A tyrosine on a surface loop stands out on the target, an HNH nuclease domain-containing protein from Bacillaceae. The first and last helices of the 64-residue starting minibinder both rest against it, while a binder strand pairs with the target strand just beyond it.

Target sequence: MKLLNPIPKPKHKRRVPKRGNATRITQAVRNEVLNRSESRCERCGRTRAYAFEMAHLINASQGGRGDDPANVVLLCGPSVNTGTCHNFADYTAKGREWRRKKHEELKRYYG

Starting binder sequence: MSPDFIEYLAEMYEAQLNGEPFYSDEEDVRDLEDENPEDFREFRPPEDAFREFLEELLRERRAQ

Structure prediction before any mutation:
């Protein structure tokens, strides 16, 4: 069995950016989030899922920064699967409140 | 279902079969959704149906 590698770059690369560079998740933030989370979903704690997805807490469409580790979390996915935390965070009213509270928590964590 | 969305799902499942994590960024997933909105709007399976779908998807790709 191969050892898990917690730092691989996502396979789906952008060909044409739709958003400004300030909202893109940087490699530095990706590394920090993987280290902070210990490669676990930061809502449910699971270590096994079909996907782990980096998600903005303040949406990129609202100017949420991808270069700020307080604005990015690792969530189990894929977001299309109703059993995952990424689906919860994106598609439910309780998920929107969770994102707001988590963002406040992480801002305190980073000070 | 669009070919890009099918490829995304197939890559995810292949990583699981190899015992490897599959990582993505929300931006890349969102770009895929912007290009294929009906796939994301209409394909919302629970986990057990998702597994069955992925198994059938790979079986069909191997048969081609």
């Amino acid at each position: 069995m191969k050892l898990l590698n917690p730092i691989p770059k996502p396979k789906h690369k952008r060909r044409v950016p739709k958003r400004g560079n300030a909202t893109r998740i940087t490699q530095a933030v990706r590394n920090e989030v993987l280290n902070r989370s210990e490669s676990r979903c930061e809502r449910c704690g699971r270590t096994r899922a079909y996907a782990f997805e980096m998600a903005h807490l303040i949406n990129a469409s609202q100017g949420g920064r991808g270069d700020d580790p307080a604005n990015v979390v690792l969530l189990c996915g894929p977001s299309v699967n109703t059993g995952t935390c990424h689906n919860f965070a994106d598609y439910t009213a309780k998920g929107r409140e969770w994102r707001r509270k988590k963002h406040e928590e992480l801002k305190r964590y980073y000070g | 279902m669009s070919p890009d969305f099918i490829e995304y799902l197939a890559e995810m499942y292949e990583a699981q079969l190899n015992g490897e994590p599959f990582y993505s960024d929300e931006e890349d997933v969102r770009d895929l959704e912007d290009e294929n909105p009906e796939d994301f709007r209409e394909f919302r399976p629970p986990e057990d149906a998702f597994r069955e779908f992925l198994e059938e998807l790979l079986r069909e790709r191997r048969a081609q």

None of these binders has been made or assayed, so every structure and every effect on binding is a prediction. Mutations always refer to the binder, and each design is built from and compared with the baseline, the best design up to that point.

Problem: What does Q16F, in the binder's first helix, do to the starting design?

Solution: It is predicted to be beneficial. Where glutamine touches only target Tyr50, phenylalanine lies along Arg48, Ala49 and Tyr50, and its backbone hydrogen-bonds to Arg48. The ring probably covers this loop better than a polar amide does. Q16F enters the baseline.

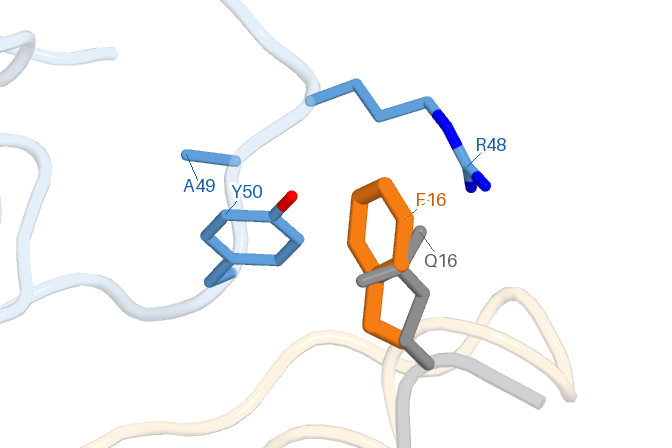
Q16F, with the old side chain in gray, the new one in orange, and target Arg48, Ala49 and Tyr50 in blue. In every panel, a dashed line is a polar contact in that particular model; the description keeps to bonds found in a majority of the models.

Problem: How does S24W/D25W/E26S fare, where the binder's strand runs into its second helix?

Solution: The combination is predicted to be strongly deleterious. In the baseline, this segment makes backbone hydrogen bonds with target Phe52 and Met54, salt bridges with Arg14 and Arg30, and hydrogen bonds with His56 and His86. The mutant cannot be placed reliably on the target. Added bulk and lost negative charge are both plausible causes.

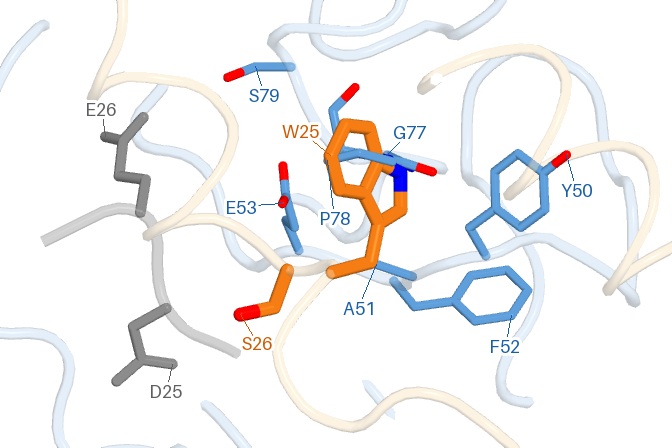
E26S and D25W laid onto the earlier pose, near target Tyr50, Phe52, Glu53 and Pro78.

Problem: What follows from F16Y, which adds a hydroxyl in the first helix?

Solution: The predicted effect is neutral. Tyrosine keeps the same contacts with target Arg48, Ala49 and Tyr50, suggesting that the shared aromatic ring is what matters. The binder retains Phe16.

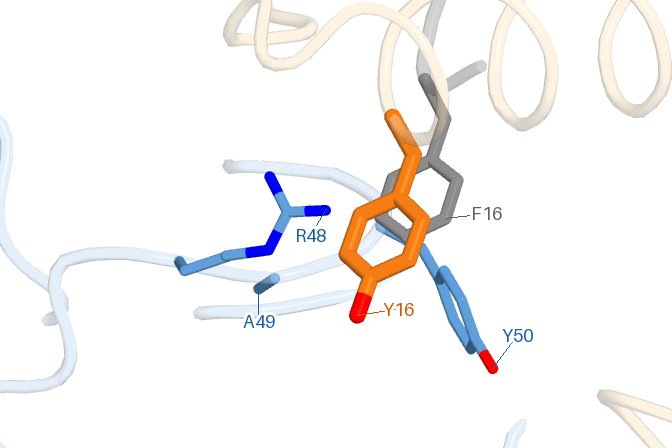
F16Y beside target Arg48, Ala49 and Tyr50.

Problem: Y23F removes a hydroxyl from the binder's strand. What is the effect?

Solution: This too is predicted to be neutral. Either ring sits against target Leu34 and Phe52, with phenylalanine exchanging Pro8 for Ile7, Ser39 and Leu74. This largely nonpolar patch appears to accept both, and binder Tyr23 stays.

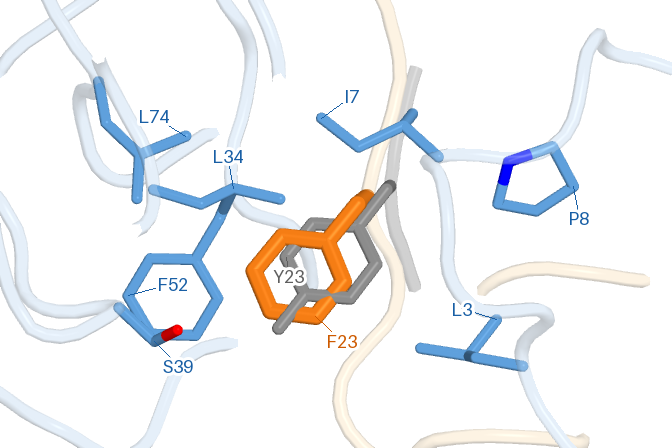
Y23F among target Ile7, Pro8, Leu34, Ser39, Phe52 and Leu74.

Problem: How does the design respond to L32E in the second helix?

Solution: L32E is predicted to be deleterious and is dropped. Leucine only grazes target His12, and glutamate only grazes Ser61, but the binder shifts and its Phe16 loses contact with target Arg48. The leucine may help hold the binder in shape, a role that a charged residue would fill poorly.

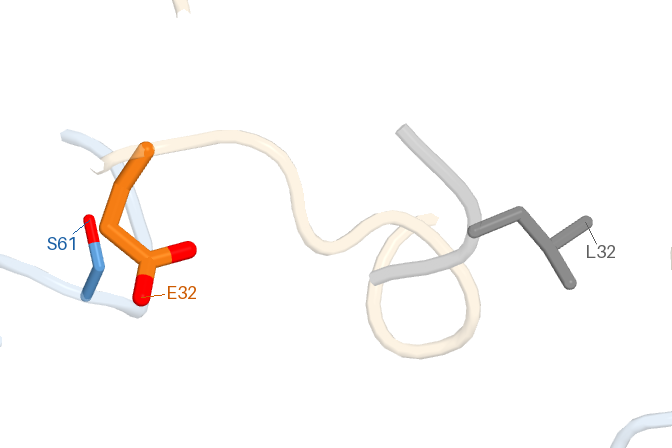
L32E near target Ser61, with the old binder laid onto the new pose.

Problem: What comes of P21M, in the loop before the binder's strand?

Solution: The prediction is a neutral result. Proline has no lasting contact, whereas methionine reaches target Ser39 and Phe52. Among other changes, however, binder Phe43 and Phe50 leave target Val80, so gains and losses may cancel. The baseline is unchanged.

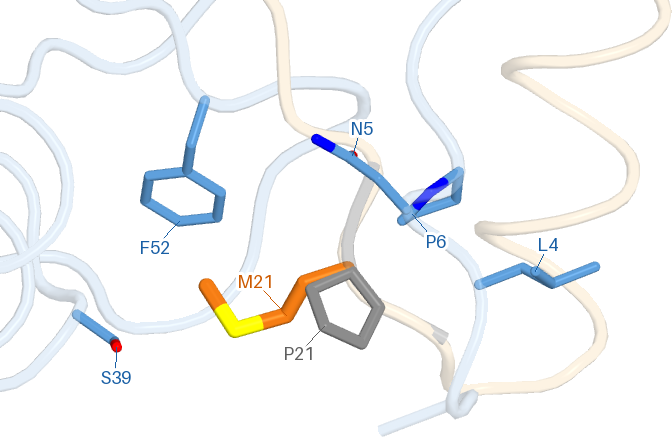
P21M with target Leu4, Asn5, Pro6, Ser39 and Phe52.

Problem: What does D31T do in the second helix?

Solution: It is predicted to be deleterious. Aspartate rests against target Arg15, while threonine merely brushes Val16, and binder Phe16 parts from target Arg48. An acidic residue plausibly suits this lysine- and arginine-rich stretch of the target better. The binder keeps Asp31.

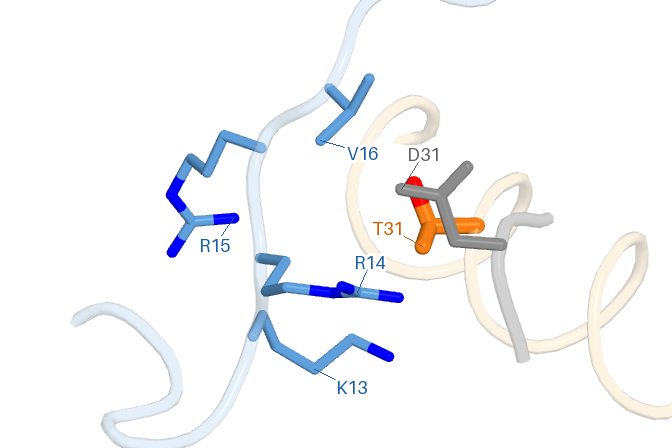
D31T alongside target Lys13, Arg14, Arg15 and Val16.

Problem: Y8L/P45G/P46T alters the first helix and the loop before the fourth. How does it compare?

Solution: This design is predicted to be strongly deleterious and is set aside. Binder Tyr8 touches target His12 and hydrogen-bonds to Glu53, and leucine does neither. Binder Phe5 also loses target Val80. In the loop, glycine keeps a backbone bond to target Thr82 and adds one to Val80, while position 46 remains peripheral. The lost ring or a floppier loop without its prolines could be responsible, but the effects cannot be separated.

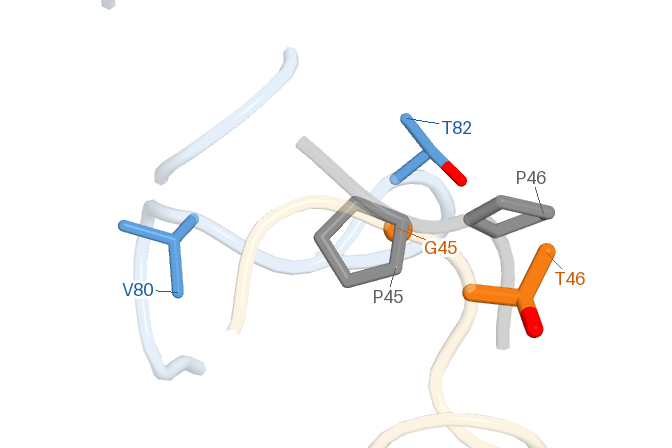
P45G and P46T next to target Val80 and Thr82.

Problem: What is the outcome of E7D/E26D/E56R, in the first, second and fourth helices?

Solution: Together these mutations are predicted to be beneficial, and all are carried forward. Positions 7 and 56 have little or no target contact. Binder Asp26 keeps the hydrogen bonds to target Met54 and His56 and gives up the one to His86, but it no longer puts a negative charge close to target Asp90. Next door, binder Glu27 gains target Thr23 and Ala60 while losing a bond to Ile25. Reduced repulsion is a reasonable explanation, although E26D is not tried alone.

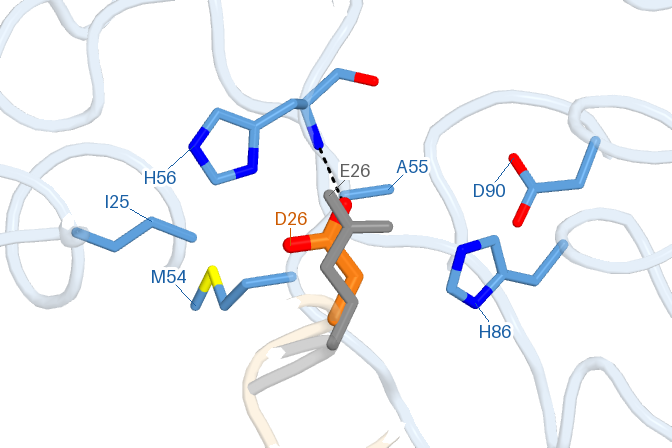
E26D among target Met54, Ala55, His56, His86 and Asp90.

Problem: How does F22G/Y23T/E47N fare, in the strand and fourth helix?

Solution: A strongly deleterious effect is predicted, and no dependable bound arrangement emerges. In the baseline, binder Phe22 covers target Ala51 and pairs with the Phe52 backbone, binder Tyr23 meets target Leu34, Phe52 and Leu74, and binder Glu47 hydrogen-bonds to target Tyr50 and Asn81. Removing both rings probably strips away nonpolar packing, and glycine favors strands poorly, though E47N may contribute too. None is kept.

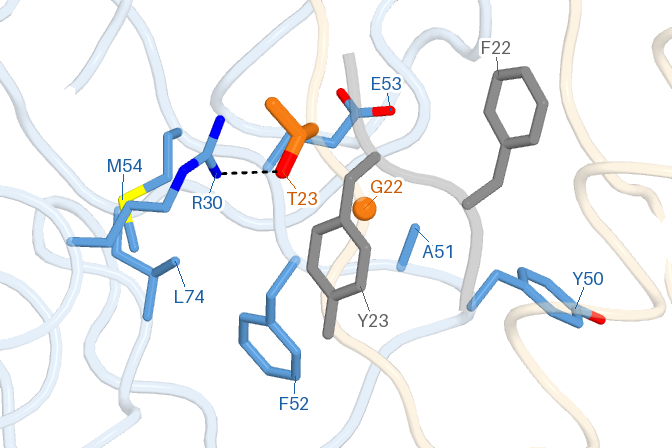
Y23T and F22G laid onto the earlier pose, by target Ala51, Phe52, Met54 and Leu74.

Problem: What does L54M do in the fourth helix?

Solution: It is predicted to be beneficial and joins the baseline. Leucine leans on target Tyr50, yet methionine has no persistent target contact. Binder Pro45 gains packing against target Asn81, but the contacts do not clearly explain the improvement.

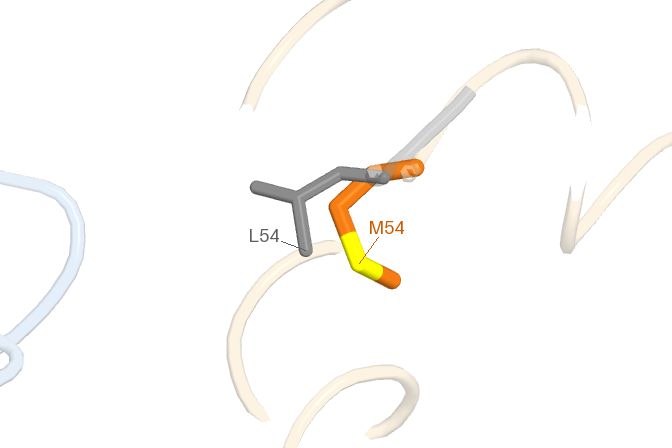
L54M, with the old binder laid onto the new pose.

Problem: And R51L, about a turn earlier in the same helix?

Solution: This mutation is predicted to be deleterious. Leucine settles against target Tyr50, which arginine only skims, but binder Tyr13 loses that same tyrosine and binder Pro45 loses target Asn81. The new contact may come at the expense of existing ones. Binder Arg51 remains.

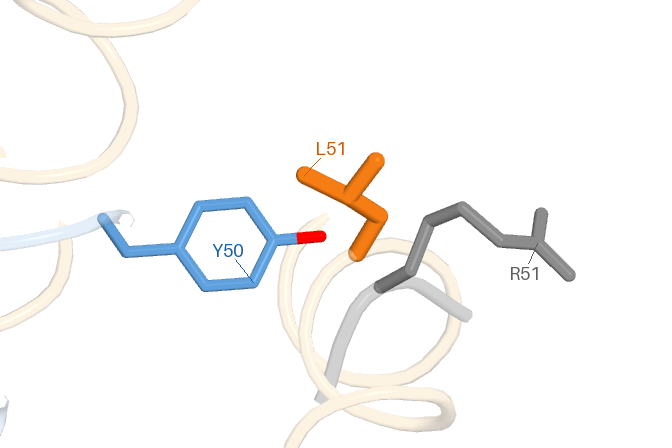
R51L beside target Tyr50.

Problem: What results from S24V/P46T, in the strand and the loop before the fourth helix?

Solution: The pair is predicted to be beneficial, and both are adopted. Valine preserves serine's backbone bonds with target Phe52 and Met54 and adds packing against Ile7 and Glu53. Position 46 still scarcely reaches target Thr82, although binder Pro45 gains a further backbone hydrogen bond to it. A compact, beta-branched side chain suits a strand and may explain the gain, but the loop mutation could share the credit.

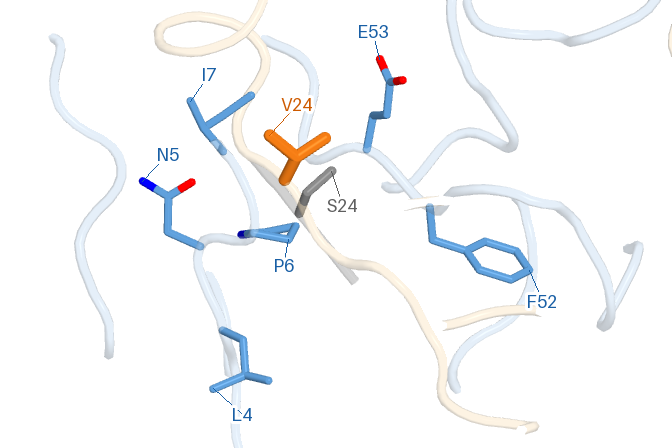
S24V with target Pro6, Ile7, Phe52 and Glu53.

Problem: How does D4E, early in the first helix, affect the design?

Solution: It is predicted to be neutral and is not retained. Aspartate has only a glancing contact with target His12, and glutamate has no stable partner, as fits a conservative swap at the interface's edge.

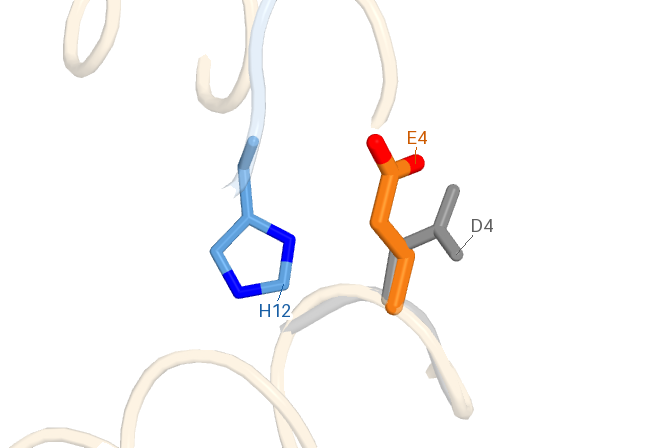
D4E near target His12.

Problem: D26N exchanges an acid for an amide at the start of the second helix. What happens?

Solution: The exchange is predicted to be deleterious. Asparagine keeps the backbone bond to target Met54 but engages His86, losing the hydrogen bonds to His56 and the packing along Met54, Ala55 and His56. The short carboxylate seems better matched to that spot, so binder Asp26 stays.

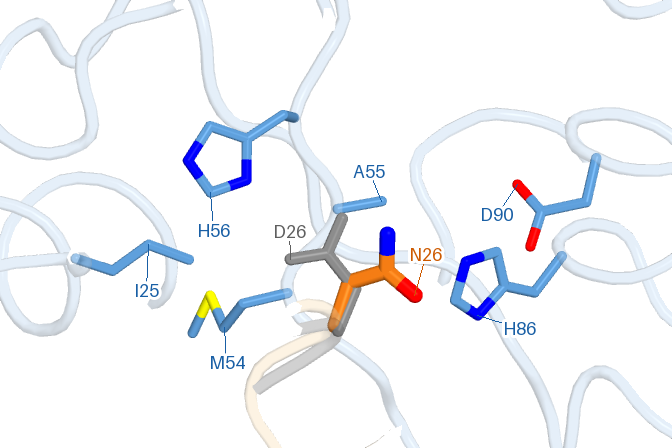
D26N among target Met54, Ala55, His56 and His86.

Problem: What is the effect of F50N in the fourth helix?

Solution: F50N is predicted to be strongly deleterious and is discarded. Binder Phe50 spans target Tyr50 and Asn81. Asparagine hydrogen-bonds to Asn81 but loses the tyrosine, and binder Pro45 loses some contact with target Asn81 and Thr82. A new polar bond apparently cannot replace the aromatic packing.

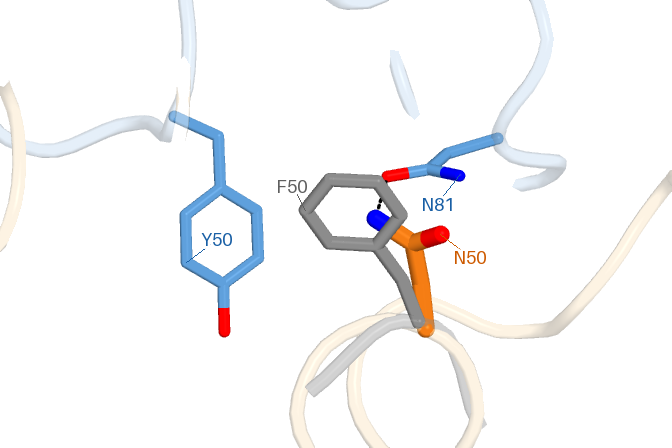
F50N with target Tyr50 and Asn81.

Problem: What does Y8F do in the first helix?

Solution: A neutral outcome is predicted. In this baseline, binder Tyr8 is only marginally in touch with target Glu53 and Pro78, as phenylalanine is with His12. Although binder Phe5 loses target Val80, the hydroxyl appears dispensable. The baseline stands.

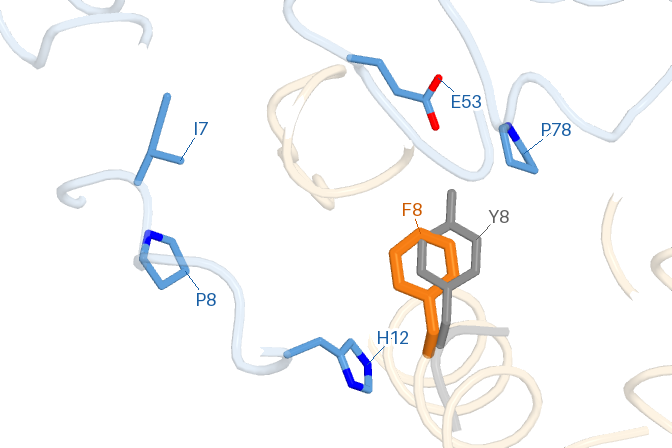
Y8F near target His12, Glu53 and Pro78.

Problem: How does D26A/R44N/R51E fare, across the second helix, the fourth helix and the loop leading into it?

Solution: The set is predicted to be deleterious and is not adopted. Alanine keeps the backbone bond to target Met54 but loses His56, and binder Glu27 loses target Thr23 and Ala60. Asparagine gives up arginine's packing against target Val80 and Tyr91, while position 51 stays at the fringe of target Tyr50. The loss of His56 echoes D26N, but no single mutation can be blamed here.

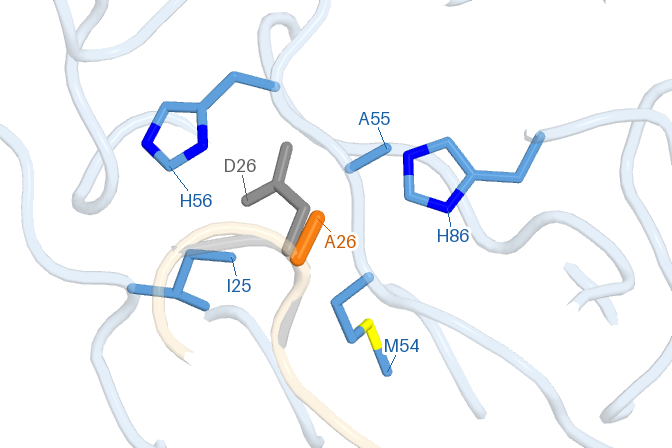
D26A among target Ile25, Met54, Ala55, His56 and His86.

The best design overall is the baseline reached with S24V/P46T. It carries E7D/Q16F/S24V/E26D/P46T/L54M/E56R, a set predicted to be strongly beneficial relative to the start, and its interface is modelled with confidence.

Final binder sequence: MSPDFIDYLAEMYEAFLNGEPFYVDDEDVRDLEDENPEDFREFRPTEDAFREFMERLLRERRAQ

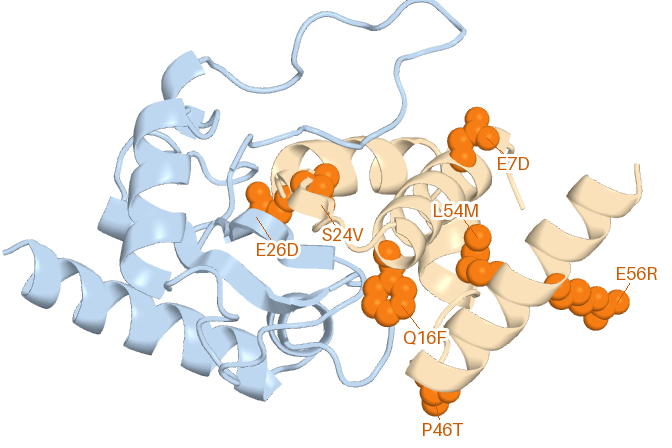
The final complex, with the target in pale blue, the binder in pale orange and side chains that differ from the start as orange spheres.

For this target, the predictions favor a binder whose backbone pairs with target Phe52 and Met54. Along that strand they favor aromatic rings at binder positions 22 and 23, with tyrosine or phenylalanine serving at 23, and the best design has a compact valine at 24. An acidic stretch follows: binder Asp25 pairs with target Arg30, binder Asp26 hydrogen-bonds to target His56 while staying clear of Asp90, and binder Glu27 reaches target Thr23.

Around target Tyr50, the predictions favor a nonpolar, ring-rich cluster of binder Met12, Tyr13, Phe50 and either phenylalanine or tyrosine at 16. Nearby, binder Phe5, Phe40 and Phe43 gather on target Val80, and the backbone of binder Pro45 holds target Thr82. Methionine is preferred to leucine at binder position 54, for no evident contact reason.

The predictions disfavor asparagine at binder position 26 or 50, threonine at 31, glutamate at 32 and leucine at 51. They also weigh heavily against the combinations that remove the strand's rings, load it with tryptophans, or replace binder Tyr8 along with both Pro45 and Pro46.